# Side-chain replacements in a minibinder against a Spirosoma response regulator

A tyrosine on one helix of the target, a response regulator from Spirosoma, stood out in the site covered by this 64-residue minibinder, whose second and third helices gathered around its ring. All structures and binding effects described here were computed, and none was measured.

Target sequence: METYVVNRSIVILVIENNPDQQLLIGYSLRTSIPQAKLNFATTANEALRYLYECSAGQLPCPKLILLNTHPSQGESGWQLLKELRTRYPRLPVLVLSAQHDPDFIRQSYEFGANSFIVKPQNLEGWELQFKRLAIYWLGVVTLPPAY

Starting binder: MSLERAEELARKSLERAEEYGGGDKESALASIAGYAEFLLANGEDEEEVREYYEVQREYVESMQ

Co-folded model of the target and the binder:
Amino acid sequence: METYVVNRSIVILVIENNPDQQLLIGYSLRTSIPQAKLNFATTANEALRYLYECSAGQLPCPKLILLNTHPSQGESGWQLLKELRTRYPRLPVLVLSAQHDPDFIRQSYEFGANSFIVKPQNLEGWELQFKRLAIYWLGVVTLPPAY
Amino acid sequence: MSLERAEELARKSLERAEEYGGGDKESALASIAGYAEFLLANGEDEEEVREYYEVQREYVESMQ
């Protein structure tokens, strides 16, 4: 599988409320997948508004969501994941978290994550992870229409 | 180990997630297996991939 979506920018929606993390994720993604367009949302409401506007034809629609969540954000992160799964069942959602305990990972899949990625501890790790995820989800997997 | 198998598993995972609305154990297992198949086909270290697969599968197998 060597063919990506022809002649279209691939949009990735990153849901992350920490500006330093947004910069790190953005740098790592642009280095790993230079053809991707990144849109950031800092809150669940921002993310859902963006998806509504794109499904109404007003904005480019994401092919993939990277969702940052962890225990301090509690039910808000799981609530968003559940909402995304309900409203956009074909849109892949990859959970990014610094937490790796078994209950947290299990809960992410229970609420509908398509994958769980432990946040790496250094830039090299981020670049490696994003390259692997991009080749797989955007190159190898033939995604059905999500909208 | 092939990219075709990895894609098949990913597609199965997405189809089940759409049908059952998330939280489906089989959807999660297919996703984990598909990514592991991809990593092997992509030439990643076999021990690293086995560790990913065994850890993630164990947690998902404990889902209700």

That tyrosine, Y109, lay against binder residues A28, I32, V60 and M63 and hydrogen-bonded to Q56. Farther along, the binder's Y35 and F38 rested on target Y136, while E44 and E48 formed salt bridges with target R132. Each mutant was made from the best design so far and compared with it.

Mutant 1. The first replacement examined was E7R, and the predicted call was much weaker binding. In helix 1, E7 had hydrogen-bonded to both the side chain and backbone of target T142. Arginine engaged neighboring L143 instead. Its side chain donates hydrogen bonds where glutamate accepts them, so T142 probably lost a suitable partner.

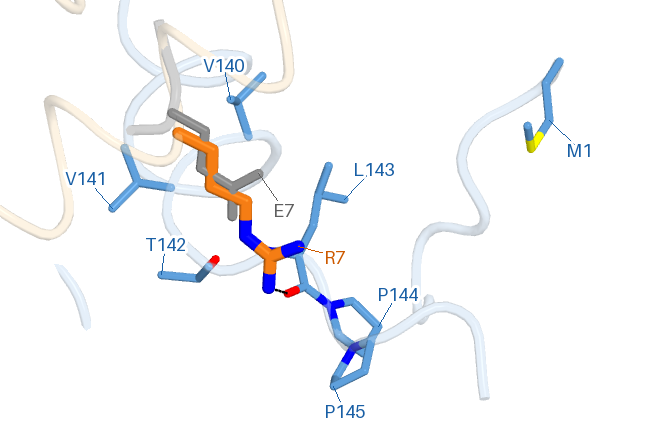
E7R beside target T142 and L143, with the old side chain gray, the new one orange and target residues blue. Here and below, any dashes link polar atoms that lie close in one sampled model; the text follows the consensus of the predictions, so the two can differ.

Mutant 2. A note on A17K with S62L: predicted binding went up, and both were carried forward. In helix 1, alanine had hardly reached the target, whereas lysine lay against target G112 and N114, hydrogen-bonding to N114 and the G112 backbone. Position 62, in helix 3, only grazed target R106 before and after. The contacts pointed toward lysine's reach, but neither replacement was tested alone.

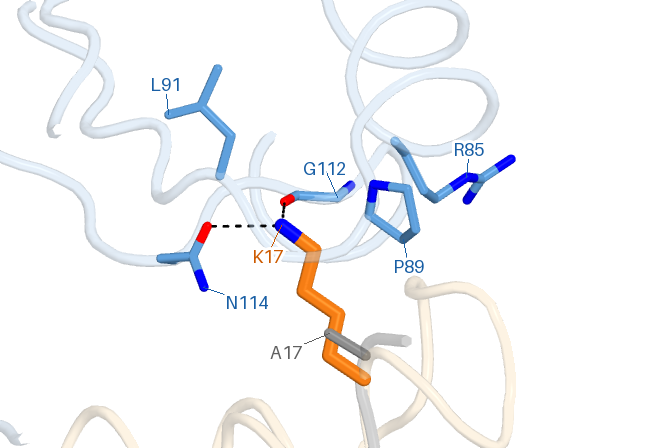
A17K beside target R85, G112 and N114.

Mutant 3. It seemed from the modelling that the L3K and M63E mutant bound far less strongly than the best design so far. K3, in helix 1, moved closer to target V140, but near the binder's end E63 gave up methionine's contacts with target R106, Y109 and E110. Repulsion from E110 may have contributed, though the pairing left the cause uncertain.

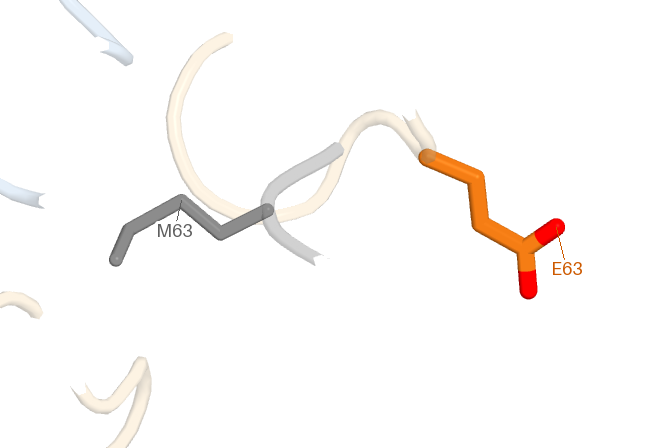
M63E, with the old binder laid onto the new pose and no target residue near enough to draw.

Mutant 4. For Y59M, the predicted call was enhanced binding, and the replacement was kept. Like tyrosine, methionine in helix 3 rested on target P102 and I105. Binder Q56 now also touched I105, while M63 lost contact with target R106. A flexible, nonpolar chain perhaps fitted this hydrophobic patch better than a rigid ring.

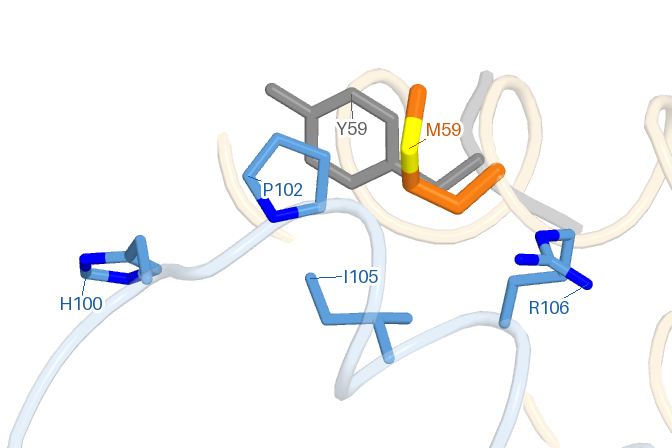
Y59M beside target P102, I105 and R106.

Mutant 5. A note on E7M with E44P: predicted binding fell sharply. E7 had hydrogen-bonded to target T142, and E44, in the loop before helix 3, had paired with target R132. The mutant could not be placed reliably, so its contacts were unknown. Neither new side chain could reproduce glutamate's polar interactions, and proline may also have constrained the loop.

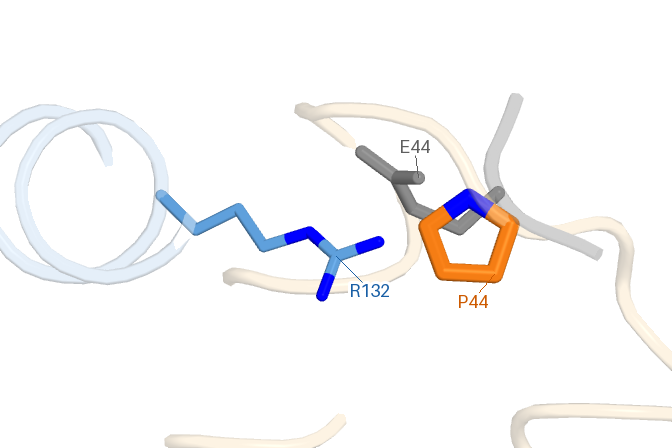
E44P near target R132, with the mutant laid onto the earlier pose.

Mutant 6. The mutant carrying Q56H and M59F seemed, by prediction, to bind much more weakly. In helix 3, Q56 had hydrogen-bonded to target Y109 and the F116 backbone, while M59 covered target P102 and I105. No dependable arrangement emerged. Histidine may have missed glutamine's bonding geometry, or phenylalanine may have restored unhelpful rigidity.

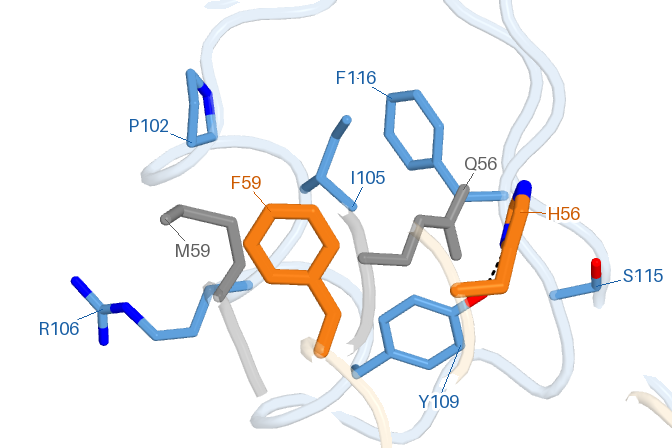
Q56H and M59F near target P102, I105, Y109 and F116.

Mutant 7. Next came E44D, predicted to do essentially nothing to binding, so E44 stayed. Aspartate preserved the salt bridge to target R132 but no longer lay along its side chain. The extra packing from the longer glutamate apparently mattered little.

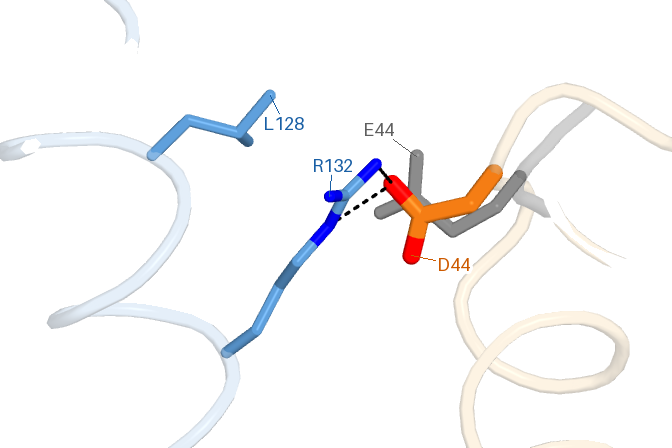
E44D near target L128 and R132.

Mutant 8. A note on M63H: computed binding went down. Methionine had leaned on target Y109 and E110, whereas histidine found no lasting contact, and other contacts shifted in both directions. Glutamate had also disengaged here, suggesting that this spot suited a flexible, nonpolar side chain.

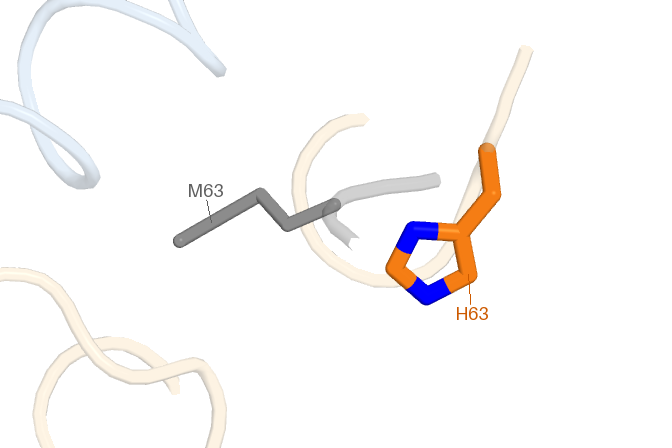
M63H, with the old binder laid onto the new pose and no target residue within drawing range.

Mutant 9. It seemed that Y35M bound far less strongly in the model. In helix 2, methionine still touched target L133 and Y136, but the backbone hydrogen bond with Y136 disappeared, as did the bond from binder E7 to target T142. The broad ring probably seated the binder in a way methionine could not, although the same exchange had helped at position 59.

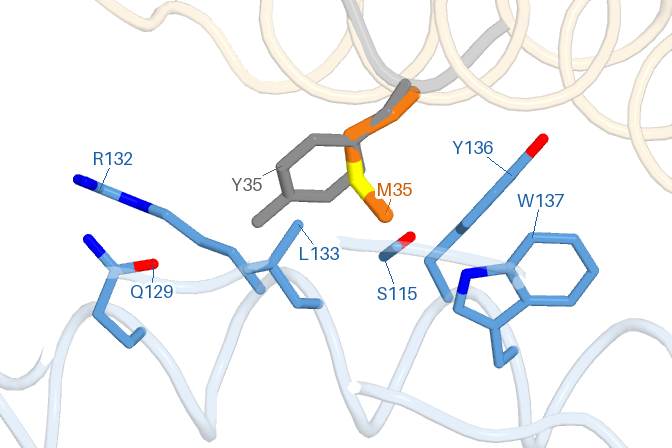
Y35M among target R132, L133, Y136 and W137.

Mutant 10. For L39Y, the predicted call was greatly reduced binding. Leucine in helix 2 had nestled against target R132, and the tyrosine mutant had no trustworthy placement. The larger ring may have crowded an arginine already surrounded by binder F38, E44 and E48.

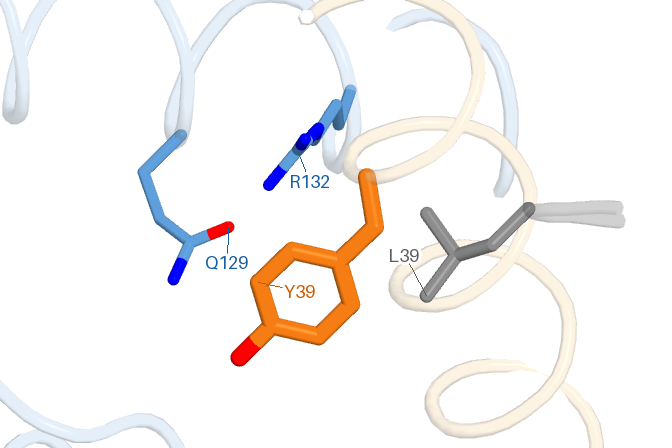
L39Y near target Q129 and R132, overlaid on the earlier pose.

Mutant 11. A note on G23A with E44V: predicted binding stayed about the same, and neither was kept. In the loop after helix 1, alanine, like glycine, only brushed target R85, Y109 and E110. Valine maintained contact with target R132 without a salt bridge. That bridge therefore looked dispensable, unless the two replacements offset each other.

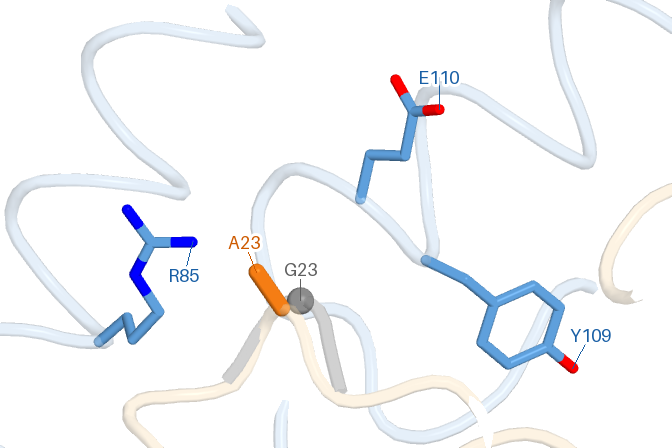
G23A near target R85, Y109 and E110.

Mutant 12. With K17S and I32Y, modelled binding appeared far weaker than in the best design so far. K17 had bonded to target G112 and N114, and I32, in helix 2, had pressed against target Y109. The new complex was too uncertain to read. Serine was plausibly too short and tyrosine too bulky, but their effects could not be separated.

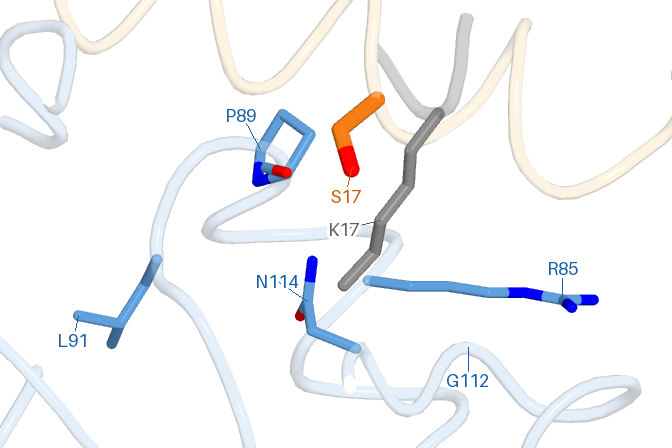
K17S near target G112 and N114, overlaid on the earlier pose.

Mutant 13. G22N and E44Q were examined together, with a large loss of binding predicted. In the first loop, N22 settled against target R85, F111 and G112, where glycine had made little contact. Q44 replaced the salt bridge to target R132 with a hydrogen bond. Meanwhile, helix 1 gained some contacts but lost others with target T142, V141 and N114. Since position 44 had tolerated other residues, losing the flexible glycine was a plausible but unproven cause.

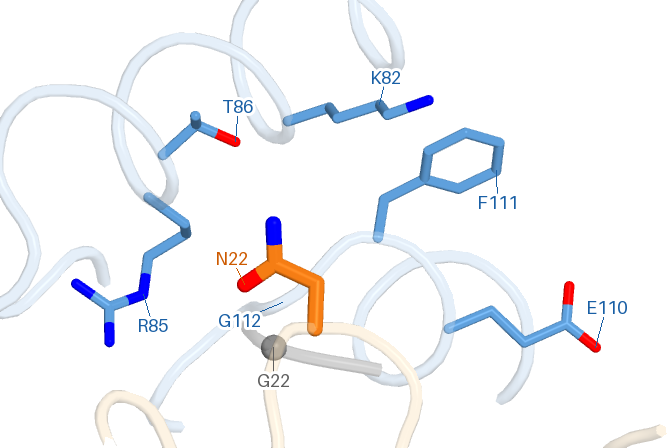
G22N beside target R85, F111 and G112.

Mutant 14. A note on I32D with M63Y: expected binding dropped steeply. Both original side chains had touched target Y109, and the mutant found no reliable position. Burying aspartate's charge against an aromatic ring would probably be costly, though tyrosine at position 63 may also have fitted poorly.

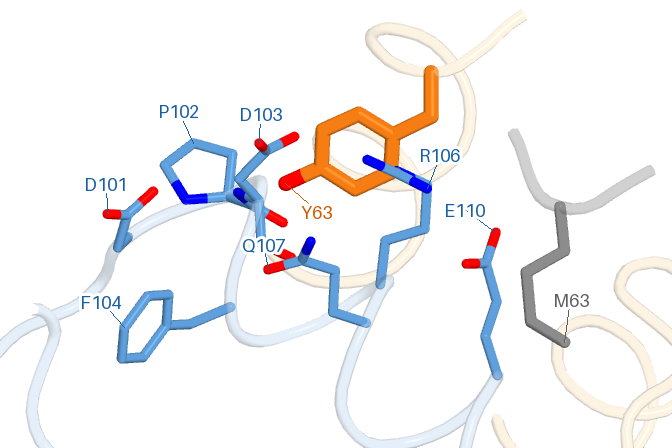
M63Y near target R106, Q107 and E110, overlaid on the earlier pose.

Mutant 15. It seemed from the prediction that Y35I bound much less strongly. Tyrosine had spanned target L133 and Y136, while isoleucine gave no clear binding arrangement. Together with Y35M, this suggested that hydrophobicity alone could not substitute for tyrosine's size and shape.

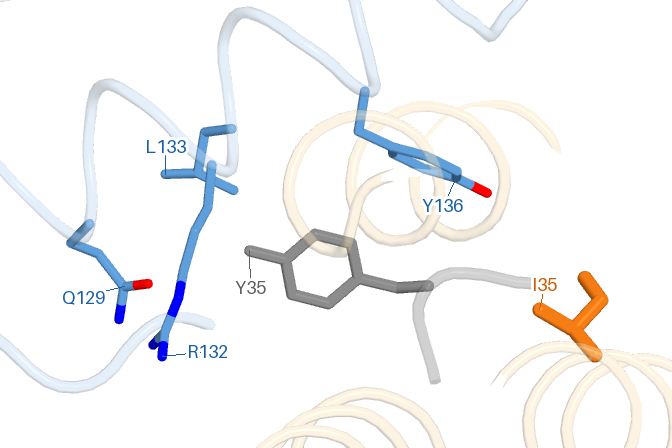
Y35I near target L133 and Y136, overlaid on the earlier pose.

Mutant 16. For E18D with G21Y, the predicted call was a severe reduction in binding. E18, in helix 1, had formed a salt bridge with target R90, and the backbone of loop residue G21 had hydrogen-bonded to target R85. The new contacts could not be established. Aspartate may have fallen short, or tyrosine may have distorted a turn that needed glycine.

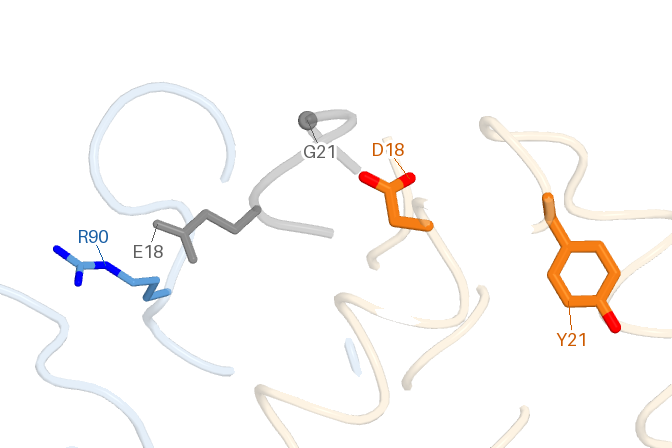
E18D and G21Y with target R90, overlaid on the earlier pose.

The best design overall was mutant 4, which carried A17K, Y59M and S62L and was predicted to bind far better than the starting binder, with a confidently modelled interface.

Final binder: MSLERAEELARKSLERKEEYGGGDKESALASIAGYAEFLLANGEDEEEVREYYEVQREMVELMQ

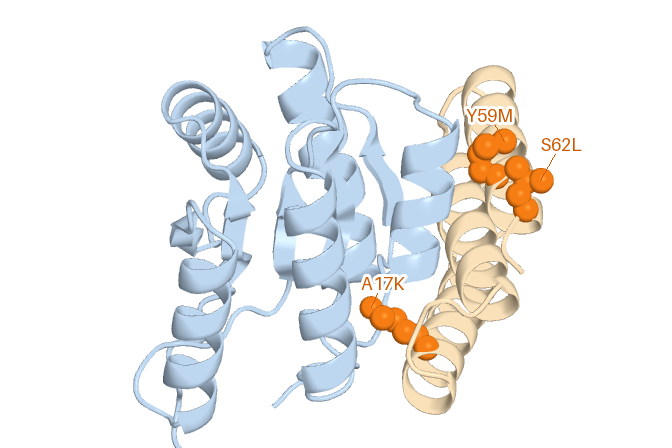
The final complex, with the target pale blue, the binder pale orange and the side chains changed by A17K, Y59M and S62L as orange spheres.

The predictions favored a binder with closely fitted nonpolar contacts: tyrosine at 35 against target L133 and Y136, leucine at 39 beside target R132, and flexible methionines at 59, over target P102 and I105, and at 63, against target Y109 and E110. Binder I32 and Q56 also met Y109, but were changed only in pairs, so their individual importance remained uncertain.

Around this core, the predictions favored polar side chains with enough reach: glutamate at 7 for target T142 and, on evidence from paired replacements, lysine at 17 for target G112 and N114 and glutamate at 18 for target R90. Position 44 accepted aspartate and, alongside G23A, valine. The clearest things to avoid were arginine at 7, aliphatic substitutes at 35, a bulky ring at 39 and histidine at 63. More tentatively, the predictions favored keeping acids away from target Y109 and leaving binder glycines 21 and 22 intact.